A tyrosine in a loop, just ahead of a pair of prolines, was the most distinctive residue of this site on the MmyB-like transcription regulator ligand binding domain-containing protein. The binder was a nanobody, numbered here sequentially along its chain. Every structure and effect below was computed rather than measured, with the effects coming from comparisons of modelled interfaces.

Target sequence: MSDDERAYAFALSGYGVPLESPDESVTDGLRQLVEAMQPIPAYVRNTRFDILAWNPAIAELFVDYSQLAPHERNTLRLMFLYPPYRTLILNWEEMTRGLLAGFRAAMAQAPDKAPFLALVEDIAAHSEEFRQS

Starting nanobody: QVQLQESGGGLVQAGGSLRLSCAASGSDSSFNFMGWYRQAPGKQREFVAISANKRRKYAGSVKGRFTISRDNAKNTVYLQMNSLEPEDTAVYYCNVYRGFTEYWGQGTQVTVSA

That tyrosine was target Y82, and the starting nanobody reached it with both CDR1 and CDR3. CDR1 also met target V63, D64 and Q67, while CDR2 lay against target E60, T87 and L88. Each variant was built on the current lead and compared with it, beginning with the starting design.

## Variant 1: F33Y, Y97M, F100I

F33Y in CDR1, together with Y97M and F100I in CDR3, was strongly disfavored by the calculation. Binder F33 had rested on target V63, Y82, P84 and L88, Y97 on target P83 and P84, and F100 on target L68, E72, L78, L81 and Y82. The variant could not be placed reliably, so the loss could not be assigned to any one of the altered aromatics.

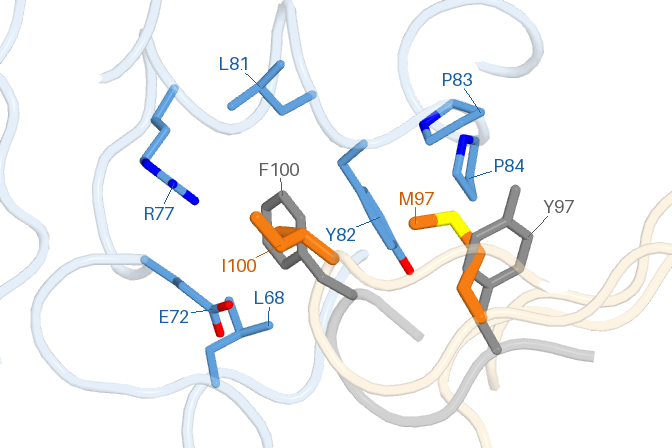
F100I and Y97M near target L68, E72, Y82, P83 and P84, with old side chains in gray, new ones in orange and target residues in blue. Only one of the repeated predictions is pictured each time, with dashes for its possible hydrogen bonds; some don't hold up in repeat predictions, and the text doesn't count them.

## Variant 2: R98N

With R98N in CDR3, predicted affinity was far lower, and no dependable binding mode emerged. Binder R98 had only grazed target Q67, so its contacts did not explain the drop. It may have helped shape the loop.

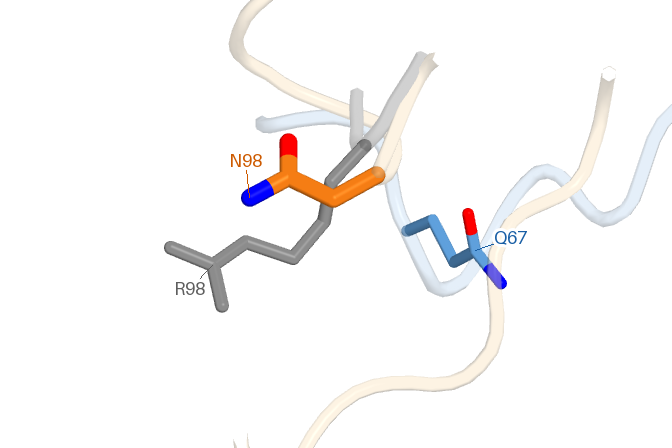
R98N beside target Q67, with the variant laid onto the earlier design's pose.

## Variant 3: Y97I

The predicted effect of Y97I was strongly negative. Binder Y97 had covered target P83 and P84, whereas the isoleucine variant had no convincing placement. Aromatic faces stack well on proline rings, and a shorter, branched side chain probably could not supply that surface.

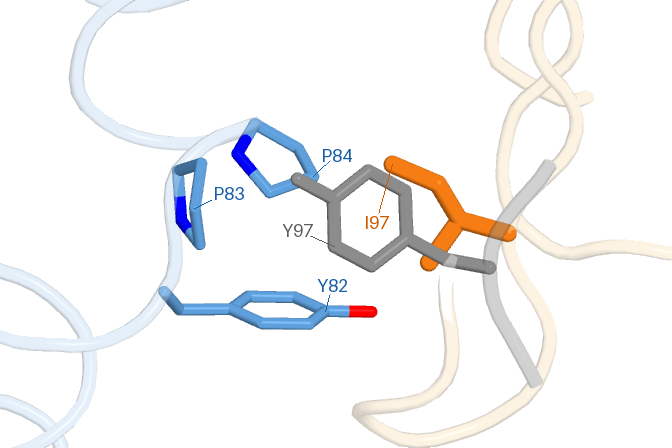
Y97I with target Y82, P83 and P84.

## Variant 4: F100L

F100L gave lower predicted affinity. The leucine still touched target L68, E72 and Y82 but no longer reached L78 or L81. Elsewhere, binder Y97 gained target Y82 and binder N53 left target E60. Hydrophobicity alone seemed insufficient at position 100, where the ring had extended further into the leucine-lined pocket.

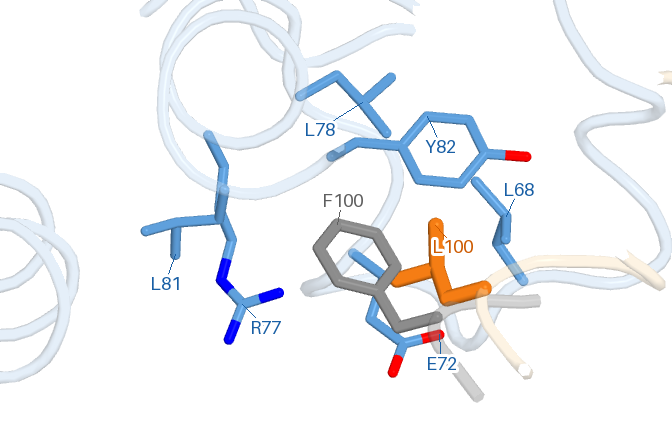
F100L among target L68, E72, L78, L81 and Y82.

## Variant 5: K57W

The calculation disfavored K57W in CDR2. The lysine had lain along target T87 and L88 and hydrogen bonded to the T87 backbone. Tryptophan kept L88, added target F62 and bonded to target D4, but gave up T87. CDR3 made some new contacts, while backbone hydrogen bonds from binder S30 to target Q67 and from binder G99 to target Y82 disappeared. The bulky ring may have shifted the whole interface.

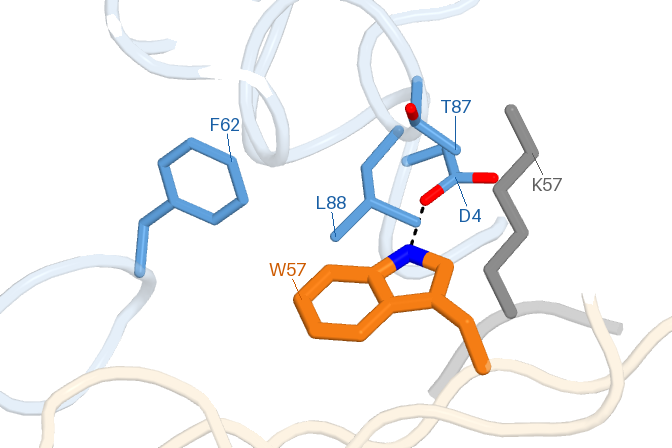
K57W with target D4, F62, T87 and L88.

## Variant 6: N32R

N32R in CDR1 left predicted affinity essentially unchanged. The asparagine had packed against target V63 and D64 and hydrogen bonded to Q67 and the D64 backbone. Arginine instead reached the backbone of target A59 and F62 and lay against E60. One polar network apparently substituted for another, and the starting design remained the current lead.

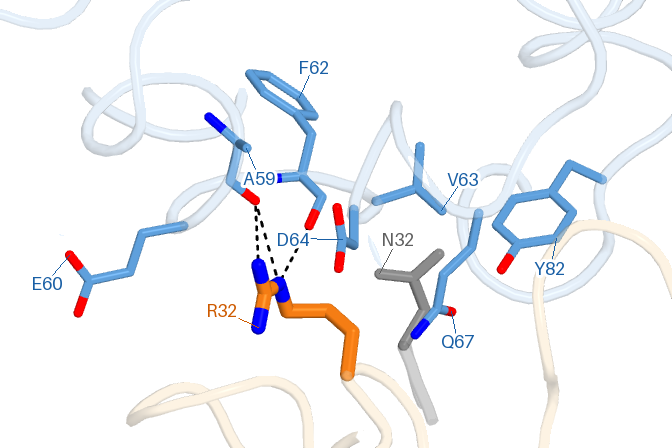
N32R with target A59, E60, F62, V63, D64 and Q67.

## Variant 7: S30A, Y97E, F100Q

Combining S30A, Y97E and F100Q had a large negative predicted effect, with no trustworthy complex to inspect. The mutations removed the binder hydroxyl that had bonded to target Q67 and put polar side chains where rings had covered the target's prolines and leucines. Position 97 was a plausible culprit given variant 3, but the contributions were not separable.

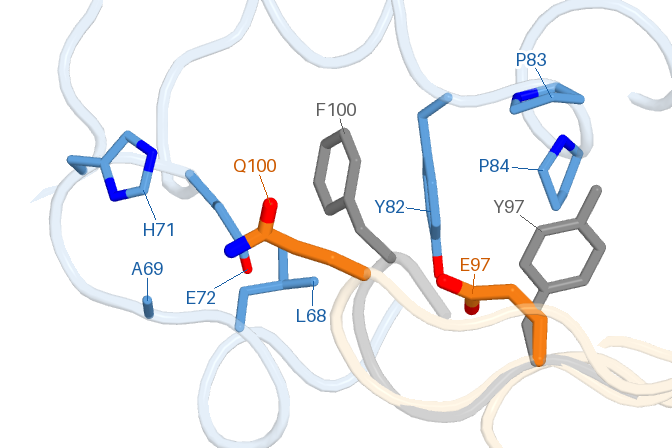
F100Q and Y97E near target L68, E72, Y82, P83 and P84, with the variant laid onto the earlier design's pose.

## Variant 8: R55N

R55N in CDR2 was favored by the calculation. The arginine had made only glancing contact with target D4, Y8, L61 and L88. Asparagine settled against Y8 and L61 and hydrogen bonded to the L61 backbone. A short amide likely suited this spot because it could engage the main chain without having to immobilize a long, charged side chain. This variant became the current lead.

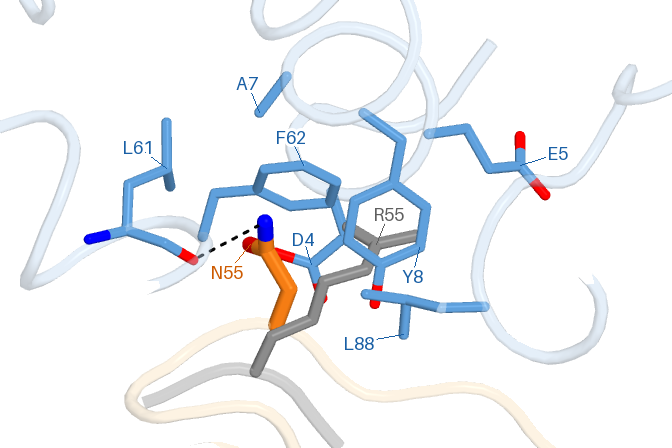
R55N with target D4, Y8, L61 and L88.

## Variant 9: N53D

For N53D in CDR2, the predicted effect was about neutral. Aspartate stayed against target E60, as asparagine had, but brought like charges together. Binder N32 meanwhile gained a hydrogen bond to target Y82 and lost its packing on target D64. Any repulsion was apparently mild or offset, and the mutation was not kept.

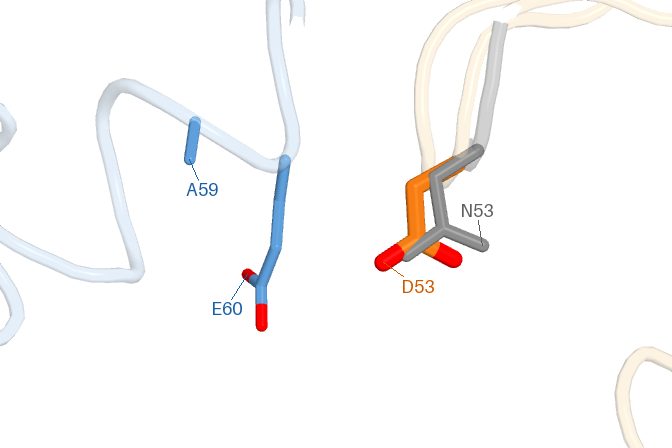
N53D beside target A59 and E60.

## Variant 10: N32S

Predicted affinity was higher with N32S. Serine gave up packing on target D64 but preserved the V63 contact and the hydrogen bonds to Q67 and the D64 backbone. Binder F33, N55 and Y97 picked up target F62, L88 and Y82, respectively. The smaller residue may have let its surroundings settle closer while doing the same polar job. N32S joined R55N in the current lead.

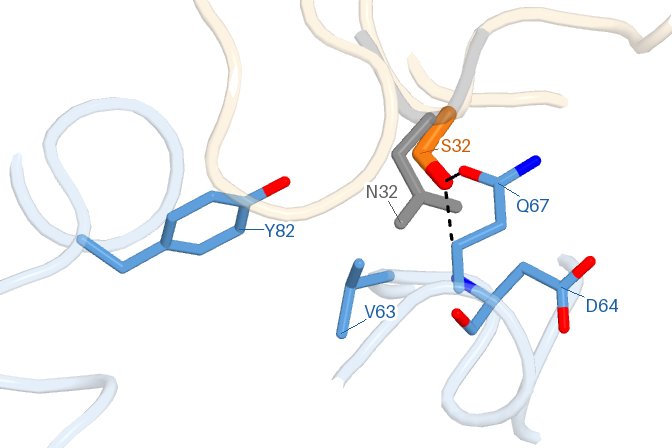
N32S with target V63, D64, Q67 and Y82.

## Variant 11: S30R, S32E, F33L

The CDR1 set S30R, S32E and F33L was heavily disfavored by the calculation. The binder serines had bonded to target Q67, with S32 also holding the D64 backbone, and F33 had spanned target F62, V63, Y82, P84, Y85 and L88. No reliable pose was found. A glutamate close to target D64 could have been repelled, though nothing isolated that change.

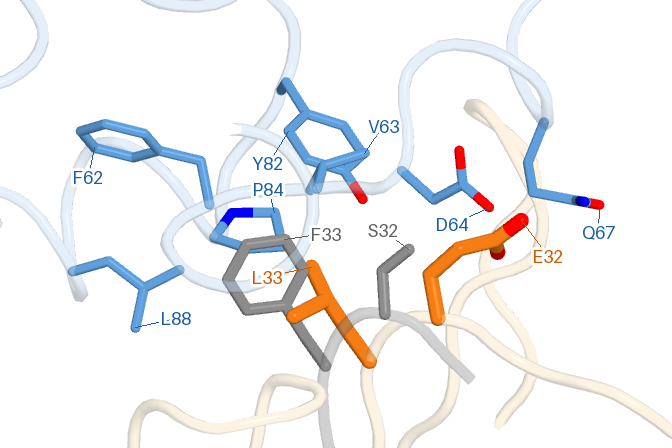
F33L and S32E with target F62, V63, D64, Q67, Y82, P84 and L88.

## Variant 12: G99I

G99I in CDR3 lowered predicted affinity sharply. The glycine backbone had hydrogen bonded to target Q67 and Y82. Isoleucine retained the Y82 bond but pressed against Q67 in place of bonding to it. Binder S30 also lost its backbone bond to Q67, and S32 lost target V63 and D64. The added side chain seemed to pry CDR1 away.

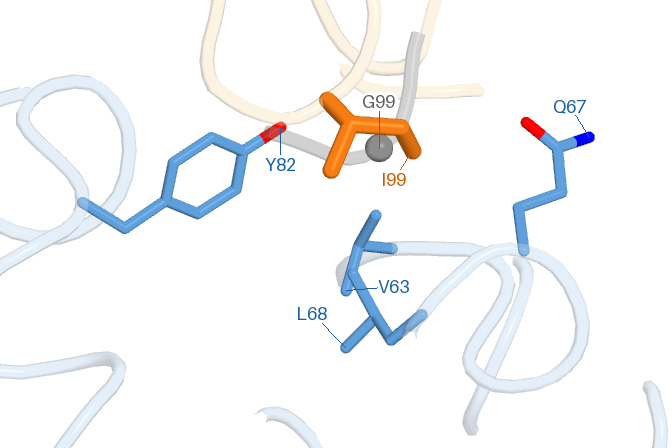
G99I among target V63, Q67, L68 and Y82.

## Variant 13: F33V, I50M, F100Y

Together, F33V, I50M and F100Y had a positive predicted effect. Valine reduced the broad footprint of binder F33 to target P84, and methionine in CDR2 covered the same target P84, T87 and L88 as isoleucine had. Binder Y100 kept the phenylalanine's contacts, added target R77 and L81, and hydrogen bonded to R77 and the E72 backbone.

Binder K57 traded its hydrogen bond to target T87 for packing, and G99 lost its bond to target Y82. The new tyrosine bonds were an attractive explanation for the gain, but this variant alone could not apportion credit. All three mutations entered the current lead.

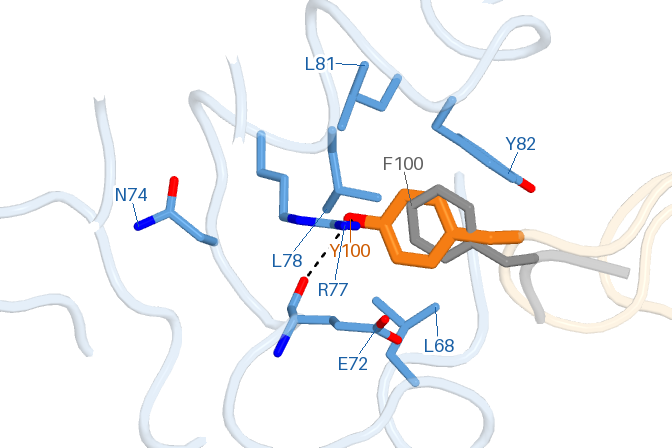
F100Y among target L68, E72, R77, L78, L81 and Y82.

## Variant 14: M50I, N55Y, Y100F

Predicted affinity was much lower after M50I, N55Y and Y100F. Binder I50 touched the same target residues as M50, while F100 kept the tyrosine's packing without its hydrogen bonds. Binder N55 had held target L61 and L88, and Y55 now spread across D4, E5, Y8 and L88, with bonds to the L61 and L88 backbones. CDR1 lost target V63 and D64 and rearranged around Q67. The wider footprint at position 55 did not rescue the combination, though its own effect was unresolved.

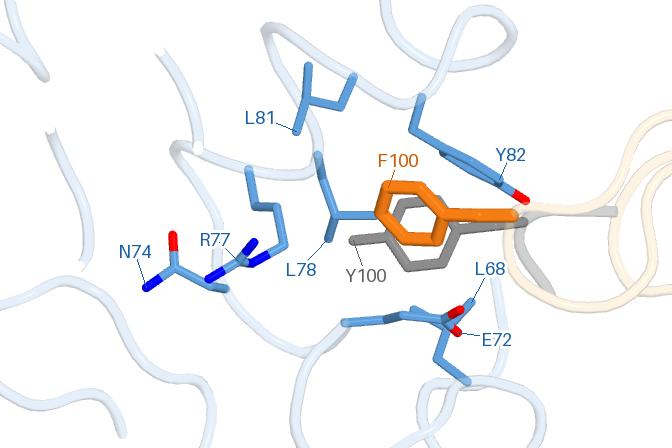
Y100F among target L68, E72, N74, R77, L78 and L81.

## Variant 15: Y100F

On its own, Y100F was disfavored by the calculation. The ring touched the same target residues, but the tyrosine's bonds to R77 and the E72 backbone gave way to a bond from the binder's backbone to E72. Binder S30 and S32 lost contacts with target Q67, V63 and D64, although new ones formed in CDR1 and CDR2. This comparison isolated the hydroxyl and supported its value in the current lead. The drop was smaller than in variant 14, suggesting that M50I, N55Y or both had added a cost there.

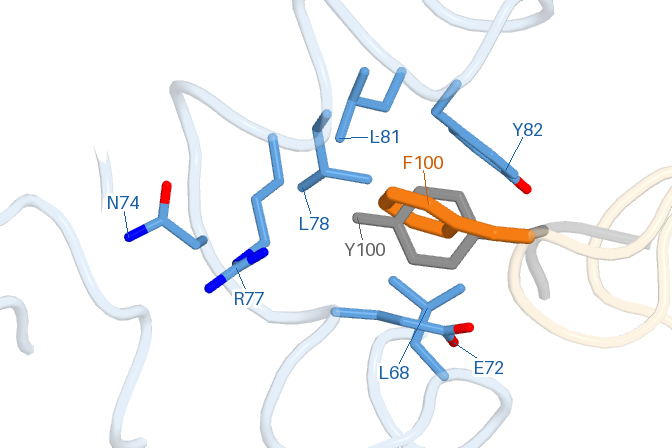
Y100F with target L68, E72, R77, L78, L81 and Y82.

## Variant 16: G99M

The predicted effect of G99M was negative. Methionine packed against target V63, L68 and Y82 but lost the glycine's backbone bond to Q67. Despite a new bond to target Y82, binder S32 again let go of V63 and D64, and S30 lost its backbone bond to Q67. As with isoleucine, a side chain here appeared to compete with CDR1 for room.

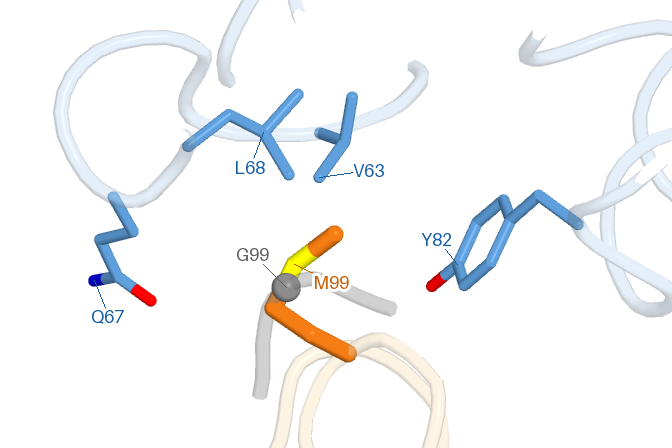
G99M among target V63, Q67, L68 and Y82.

## What the predictions favored

The best design was variant 13, carrying N32S, F33V, I50M, R55N and F100Y. Its modelled interface was confident, and its predicted affinity was far higher than that of the start.

Final nanobody: QVQLQESGGGLVQAGGSLRLSCAASGSDSSFSVMGWYRQAPGKQREFVAMSANKNRKYAGSVKGRFTISRDNAKNTVYLQMNSLEPEDTAVYYCNVYRGYTEYWGQGTQVTVSA

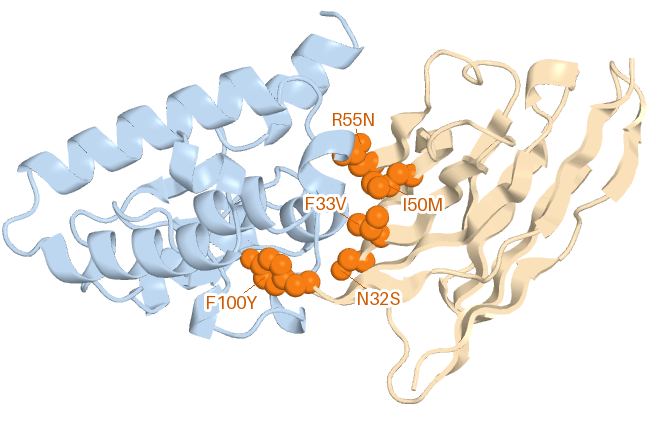
The whole final complex, with the target in pale blue, the binder in pale orange and side chains that differ from the start as orange spheres.

The predictions favored aromatics on both sides of target Y82: binder Y97 over the prolines, and binder Y100 in the leucine-lined pocket, where it could also bond to target R77 and E72. Between them, they favored keeping binder R98, for reasons the contacts left unclear, and glycine at 99.

In CDR1, serine at 32 was preferred for engaging target V63, D64 and Q67, with S30 bonding alongside. In CDR2, the predictions favored a short amide at 55 against the target L61 backbone and lysine over tryptophan at 57. Binder K54 formed a salt bridge with target E60, and V33, F47 and M50 provided hydrophobic cover around target P84, T87 and L88, though none of these four was tested alone.

The changes to avoid were aliphatic replacements for the CDR3 rings, loss of the hydroxyl at 100, and added bulk at 57 or 99, where new packing came at the expense of backbone hydrogen bonds.